Side-chain swaps in a minibinder for a DUF2288 protein

The target, a DUF2288 domain-containing protein from Geobacteraceae: MSAIKEELATKIDSTDWLSLRAHLERGGVIIVDPMLDLAEVGAAVANDEVKTVERWLLSGLLSKPSAEQIQAWDAESGKSFLCLIVSPYVLAQEERPVKG

The starting binder, 93 residues long: NNKKKKVIFRFRIKVRVSKKVFRRMKLMLMLLYIMIQDRIKSLKIKVKTENGKEYELDDENLIKLLSELDEIIDEEEEFDVEIEIEIEEEVEQ

Structure prediction before any mutation:
């Protein structure tokens, strides 16, 4: 766990909403709740921790983007996300907007 | 929209899997469903155990239904899984 989590943490990248939206239209995205550590989620997926991932899905901490969320993100200036790919899954987590 | 065409792809998968493979298949189904849910037009999953128990799951509450199968996984060794799915894609004309 910790070794894989540390490796995945180095692969987290920031992307703007426009780039993410284009990917959503092609392959889809799993939204990770801000309460969770993105690298920890990636490690759980990579290690087939089925019960843990199941718990997050059932509680809504992993979810699909809603139409309301997409509309809100479309309206935000400078909206960005932290992204982590654990092939074939794409995990994205909202970042606070940055100034300018 | 006049520049793009919507195409429906239909897939049917029928496999017999071990308990270990079934658990991994379940995780994959849950995560891929989340990613492509908006493009799924229909989804039906049938699971039959070697003892004759049958379960049918659809795209409504798929994750909850898959989690409920956890109660039976430990009791069975092999599963017949049939997946029928229709996916809508946009292609350029």
């Amino acid at each position: 766990m910790s070794a894989i989590k540390e490796e995945l943490a180095t692969k987290i990248d920031s992307t703007d909403w426009l780039s993410l939206r284009a990917h959503l239209e092609r392959g889809g995205v799993i939204i990770v709740d801000p309460m969770l550590d993105l690298a920890e989620v990636g490690a759980a997926v990579a290690n087939d921790e089925v019960k843990t991932v199941e718990r997050w899905l059932l509680s809504g901490l992993l979810s699909k983007p809603s139409a309301e969320q997409i509309q809100a993100w479309d309206a935000e200036s400078g909206k960005s996300f932290l992204c982590l790919i654990v092939s074939p899954y794409v995990l994205a987590q909202e970042e606070r907007p940055v100034k300018g | 929209n006049n520049k793009k065409k919507k195409v429906i792809f239909r897939f049917r998968i029928k496999v017999r899997v071990s308990k270990k493979v079934f658990r991994r298949m379940k995780l994959m189904l849950m995560l891929l469903y989340i990613m492509i849910q908006d493009r799924i037009k229909s989804l039906k999953i049938k699971v039959k155990t070697e003892n004759g128990k049958e379960y049918e799951l659809d795209d409504e509450n798929l994750i909850k239904l898959l989690s409920e199968l956890d109660e039976i996984i430990d009791e069975e060794e092999e599963f017949d899984v049939e997946i029928e799915i229709e996916i809508e894609e946009e292609v350029e004309q």

The target site combines a helical stretch, including V45, V50, V53, E54, L57 and L58, with strand residues I30 and Y89 and loop residues D48 and K64. The binder's first helix lays L27, M30, L31, I34 and M35 across this surface, while its R24, K26 and D38 form salt bridges with target D48, E54 and K64, respectively. Its second helix sits beside target E54 and L58. Every structure and binding effect here is a computer prediction, not a measurement. Each mutant carries one swap in the binder and is compared with the working design, the best sequence so far.

D70N is expected to leave affinity about the same. In the second helix, D70 sits near the like charge of target E54, and asparagine replaces that repulsion with a hydrogen bond. The pairing looks more favorable but brings no clear gain, so D70 stays.

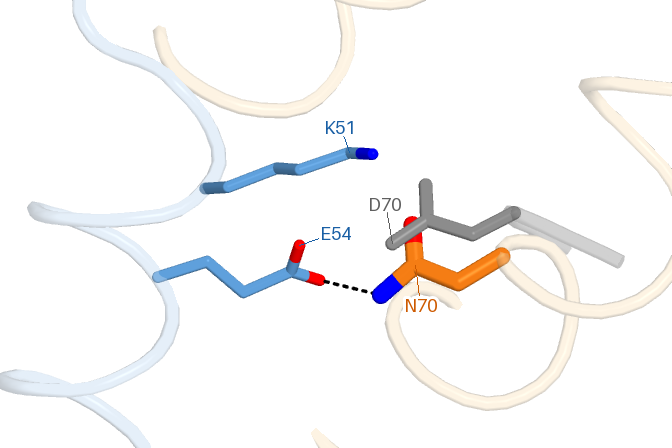
D70N beside target K51 and E54, with the old side chain in gray, the new one in orange and target residues in blue. In every panel, a dashed line is a polar contact in that particular model; some don't hold up in repeat predictions, and the text doesn't count them.

For E76D, no real change in affinity is predicted. Neither acid makes a lasting contact with the target from this binder loop, and the swap is dropped.

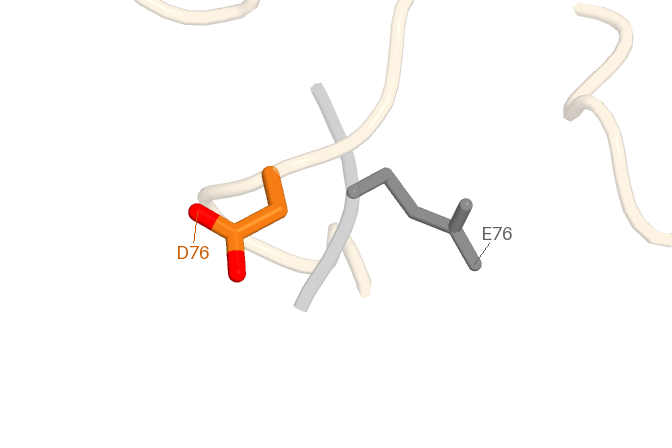
E76D, with the old binder overlaid on the new pose and no target residue near enough to draw.

L31E is expected to reduce affinity sharply. From the first helix, leucine nestles among target I30, V45, V53, L57 and Y89. With glutamate, the complex cannot be modelled reliably, probably because burying a charge among these hydrophobic groups is costly. L31 stays.

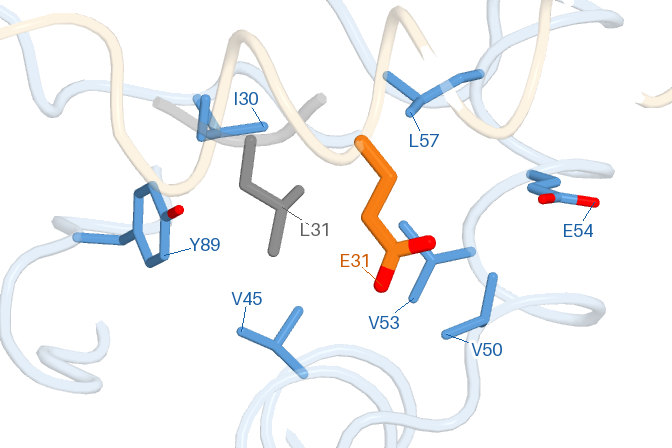
L31E among target I30, V45, V53, L57 and Y89.

K26L is expected to enhance affinity. This first-helix position gives up its salt bridge with target E54, and the leucine only grazes target V50. Elsewhere, binder R23 meets target D48, binder L27 reaches target V45, and binder L32 trades packing against target Y89 for a backbone hydrogen bond to it. Binder R39 loses its hydrogen bond to the target backbone, and binder D70 no longer sits close to target E54. The benefit may come from this resettling more than from leucine's own contact. K26L enters the working design.

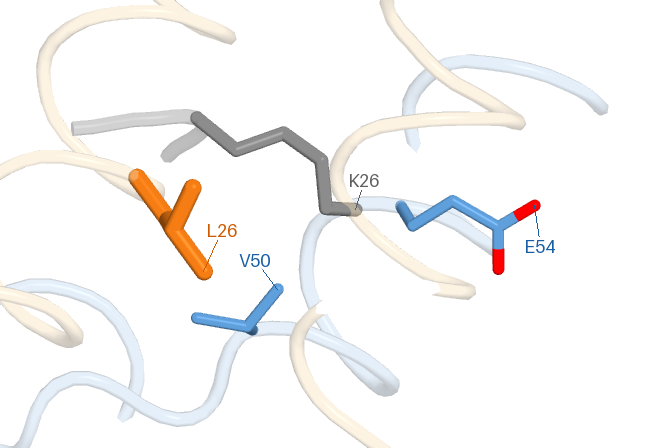
K26L with target V50 and E54.

M35L should also enhance affinity, according to the prediction. In the working design, this first-helix methionine lies against target G27, V29 and K64. Leucine keeps the K64 contact, backbone hydrogen bond included, but otherwise rests on target G28, I30 and Y89. Binder L31 also gains contact with target L57, and binder I34 with target S63. The shorter, branched side chain may seat the helix more snugly on the hydrophobic patch. The swap is carried forward.

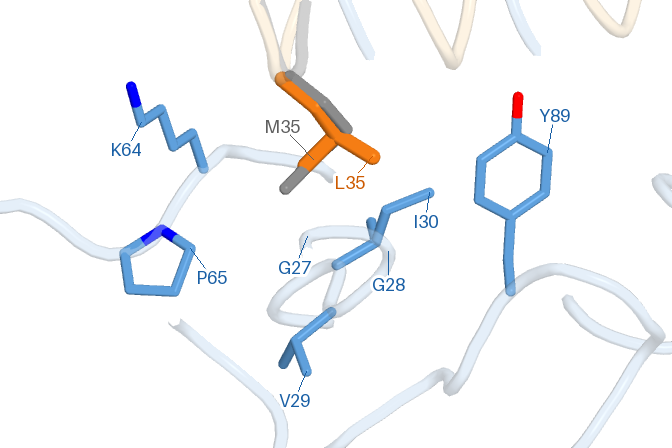
M35L with target G27, G28, V29, I30, K64 and Y89.

Swapping the binder's own lysine 64, K64E, has little expected effect on affinity. Lysine in the second helix just brushes target E54, whereas glutamate leans on target L58. That even a charge reversal matters so little suggests a peripheral position. The lysine is kept.

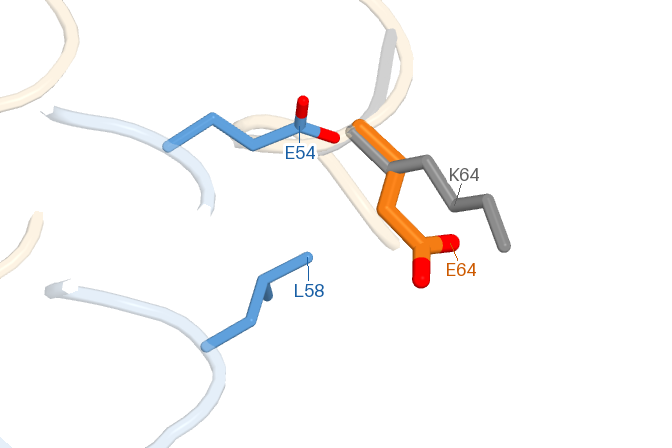
Binder K64E with target E54 and L58.

With L26T, predicted affinity holds about level. Threonine makes firmer contact with target V50 than leucine does, yet brings no clear advantage, so leucine's particular shape seems unnecessary here. L26 remains.

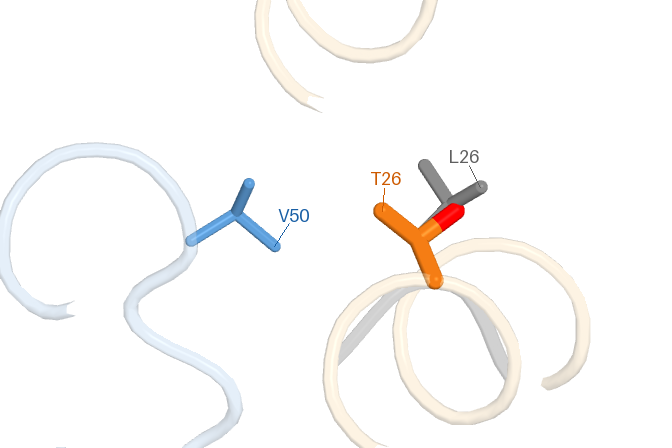
L26T beside target V50.

S18N is expected to make little difference to affinity. The position lies in the binder's first strand, where neither residue engages the target consistently. Serine is retained.

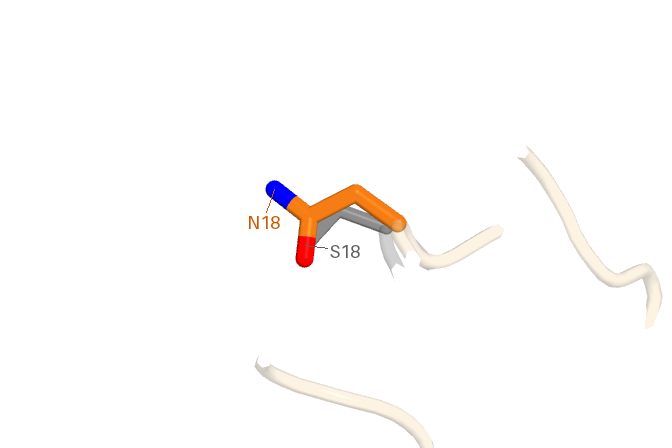
S18N, with no target residue close enough to show.

E71Y is expected to reduce affinity. Glutamate in the second helix lies against target K51 and forms a salt bridge with it. Tyrosine preserves the packing but has no negative charge to offer, which is the likely cost. E71 stays.

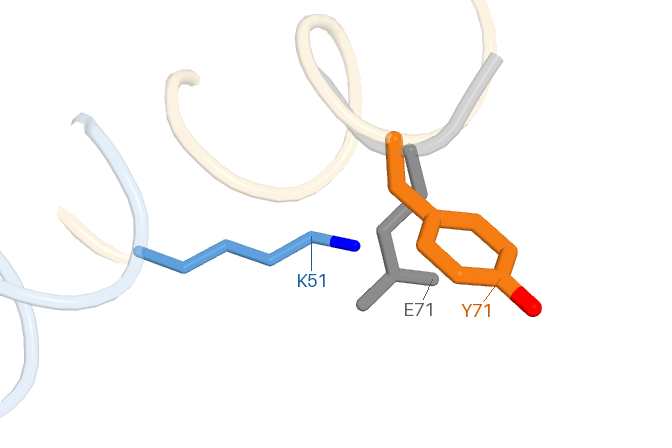
E71Y beside target K51.

For R23Q, a large drop in affinity is predicted. Arginine in the first helix rests against target D48, while glutamine only skims D48 and V50. The longer, positive side chain plausibly suits this acidic spot better, although it forms no salt bridge and the lost contact seems modest for so large an effect. The swap is discarded.

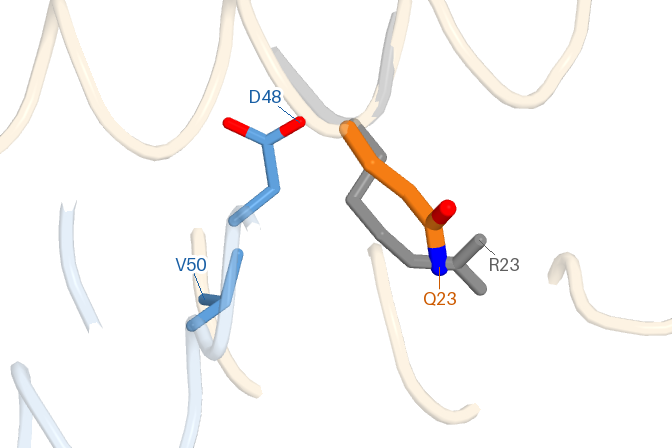
R23Q with target D48 and V50.

L31Y is expected to reduce affinity severely. Leucine here fits among target I30, V45, L57 and Y89, and tyrosine leaves no dependable model of the complex. Taken with L31E, this suggests a pocket that needs a nonpolar side chain of moderate size, with little tolerance for a charge or a bulky, hydroxyl-bearing ring. L31 is kept.

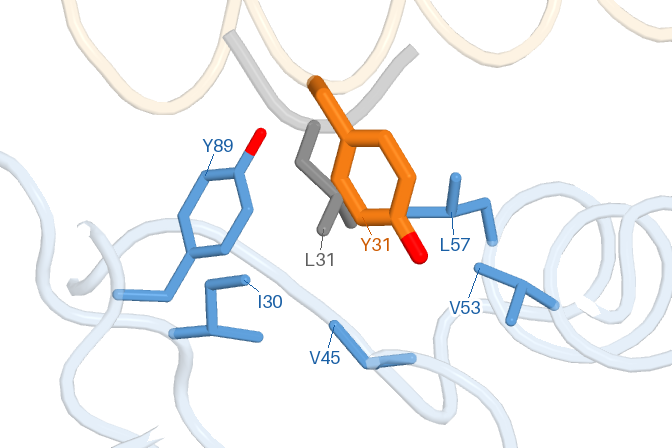
L31Y among target I30, V45, V53, L57 and Y89.

Lower affinity is expected from R24Q. This first-helix arginine lies against target D48, forms a salt bridge with it and hydrogen-bonds to the backbone of target V45. Glutamine retains only the packing, so the missing polar bonds are a likely cause. Further along the helix, binder M28 loses its packing and backbone hydrogen bond with target Y89, and binder M30 loses touch with target L57. R24 stays.

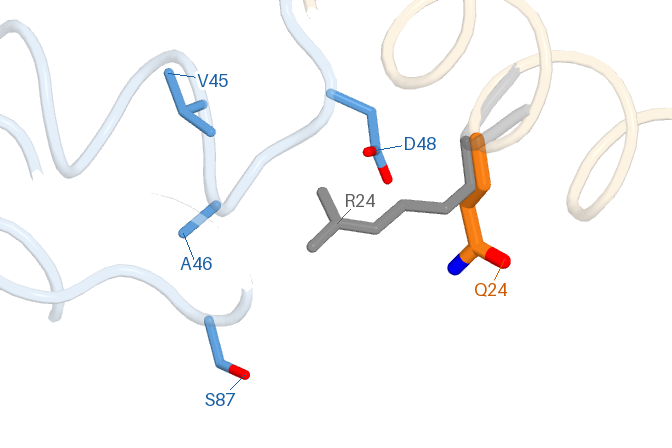
R24Q with target V45, A46, D48 and S87.

L32I leaves the expected affinity essentially unchanged. Leucine in the first helix has a backbone hydrogen bond with target Y89, which gives way to a glancing contact with isoleucine. The same M28 and M30 contacts disappear as in R24Q, which suggests that the earlier penalty arises mainly at R24 itself. The working design keeps L32.

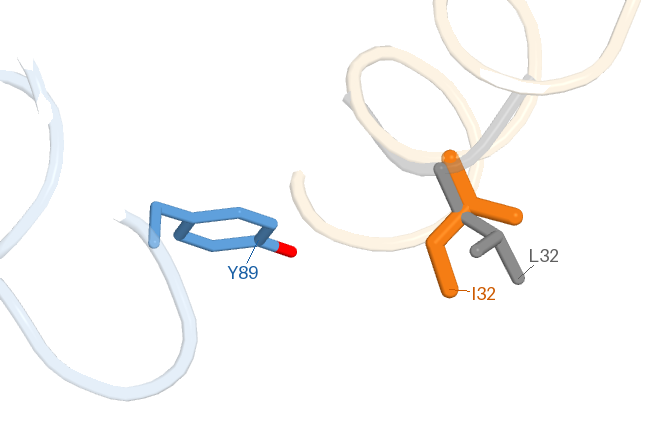
L32I beside target Y89.

S67F is expected to reduce affinity greatly. Serine in the second helix sits against target E54 and hydrogen-bonds to it and to target K51. Phenylalanine touches both but bonds to neither. Binder L31 also loses target V45, binder I63 loses target L57, and the salt bridge between binder E71 and target K51 breaks. Such widespread losses suggest that the ring wedges the surfaces apart. The swap is dropped.

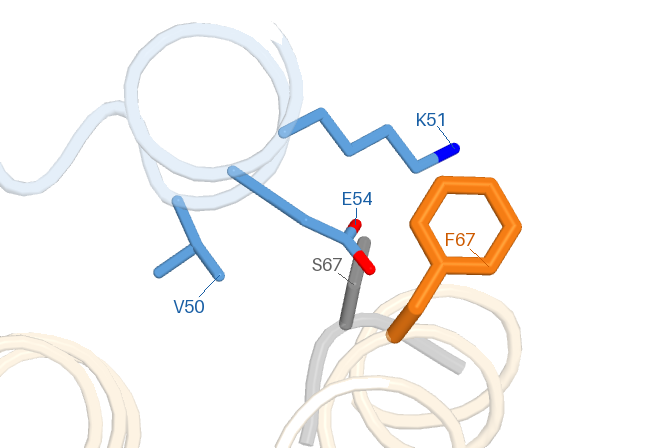
S67F with target V50, K51 and E54.

Predicted affinity falls steeply with D70M. Aspartate now rests against target V50, and methionine reaches both V50 and K51. However, binder L31 loses contact with target V45 and L57, and binder S67 no longer lies against target E54. Since the similarly sized asparagine was tolerated in the starting binder, methionine's length or nonpolar character is a likelier problem than the missing charge. D70 remains.

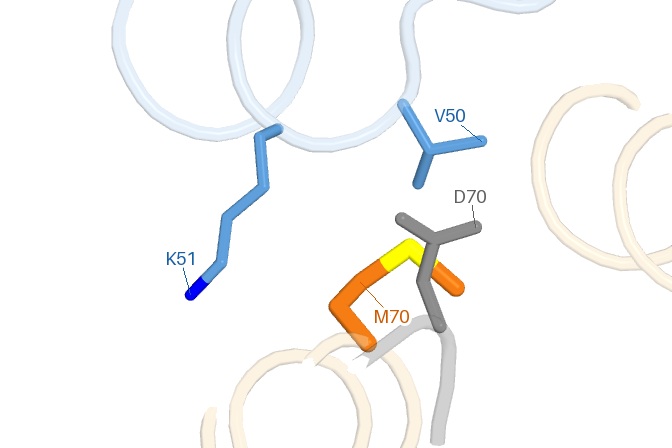
D70M with target V50 and K51.

L27W is expected to reduce affinity drastically. Leucine in the first helix fits against target V45, V50 and V53, and with tryptophan no bound arrangement can be predicted with confidence. Both residues are hydrophobic, so the large indole ring probably just lacks room among the valines. L27 is retained.

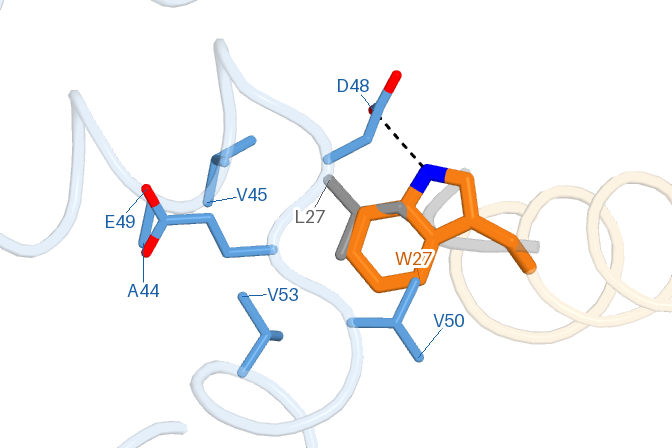
L27W with target V45, D48, V50 and V53.

With S67T, affinity is expected to decline. Threonine keeps serine's packing and hydrogen bond with target E54 but loses the bond to target K51. Binder I34 also parts from target S63, and binder I63 from target L57. Even an extra methyl group may crowd this position, a milder version of the phenylalanine result. This swap is not adopted.

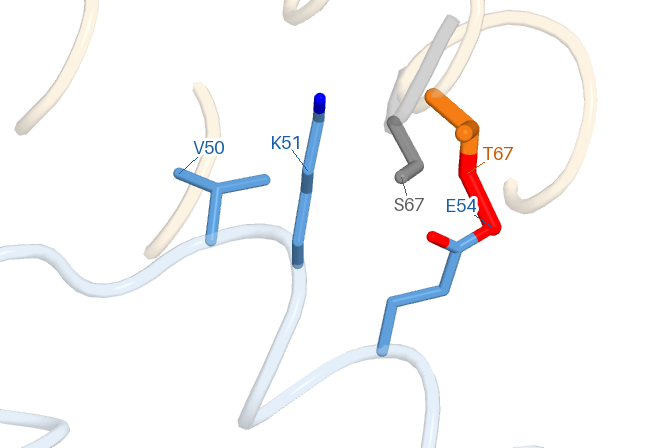
S67T with target V50, K51 and E54.

L26Q is expected to reduce affinity. Both side chains make only light contact with target V50, so the contacts do not explain the difference. Across the variants, leucine and threonine fare better than glutamine or lysine, hinting that long, polar-tipped side chains are unwelcome beside this valine. L26 stays.

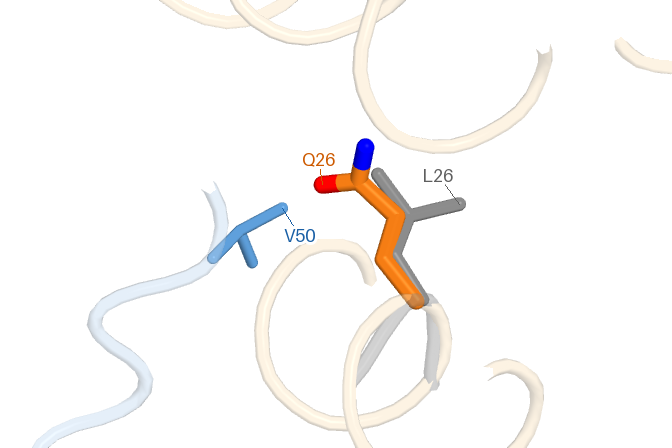
L26Q beside target V50.

S67G is expected to enhance affinity. Glycine gives up serine's hydrogen bonds to target K51 and E54 and has only fleeting contact with them and with target V50. Glycine usually destabilizes a helix, but here the predictions improve steadily as the residue shrinks, from phenylalanine through threonine and serine to glycine. Clearance between the helices therefore seems to matter more than those bonds. S67G joins the working design.

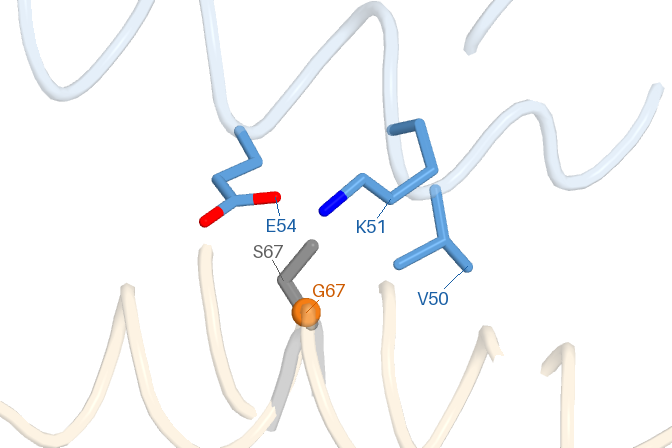
S67G with target V50, K51 and E54.

The best design overall carries K26L, M35L and S67G. Its interface is modelled with confidence, and its predicted affinity is far better than that of the starting binder.

The final sequence: NNKKKKVIFRFRIKVRVSKKVFRRMLLMLMLLYILIQDRIKSLKIKVKTENGKEYELDDENLIKLLGELDEIIDEEEEFDVEIEIEIEEEVEQ

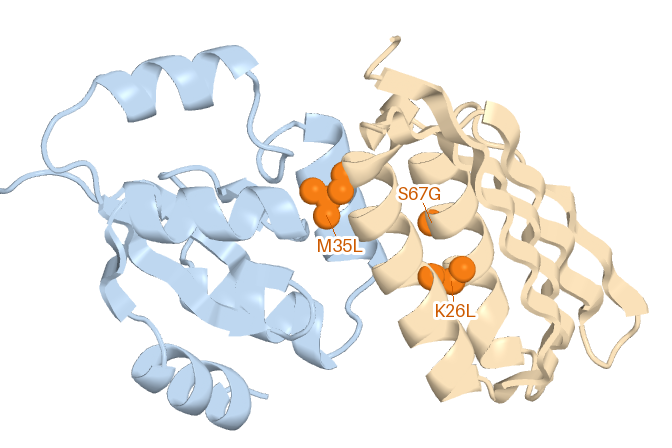
The whole final complex, with the target in pale blue, the binder in pale orange and the side chains that differ from the start as orange spheres.

Against this target, the predictions favor a helix with medium-sized aliphatic side chains at its center: L27 against the target's valines, L31 among target I30, V45, L57 and Y89, and L35 over target G28, I30 and Y89. Tryptophan at 27, and glutamate or tyrosine at 31, are strongly disfavored. Binder M28, M30, I34, I63 and D38 also contribute contacts, though none is tested by a swap.

Around that core, the predictions favor arginine at binder positions 23 and 24, facing target D48, and glutamate at 71, facing target K51. Position 26 does better with leucine or threonine than with glutamine or lysine, despite lysine's salt bridge. Where the second helix passes target V50, K51 and E54, bulk is best avoided, with glycine favored at 67 and a short polar residue at 70. Binder positions 18, 32, 64 and 76 appear indifferent to the swaps tried.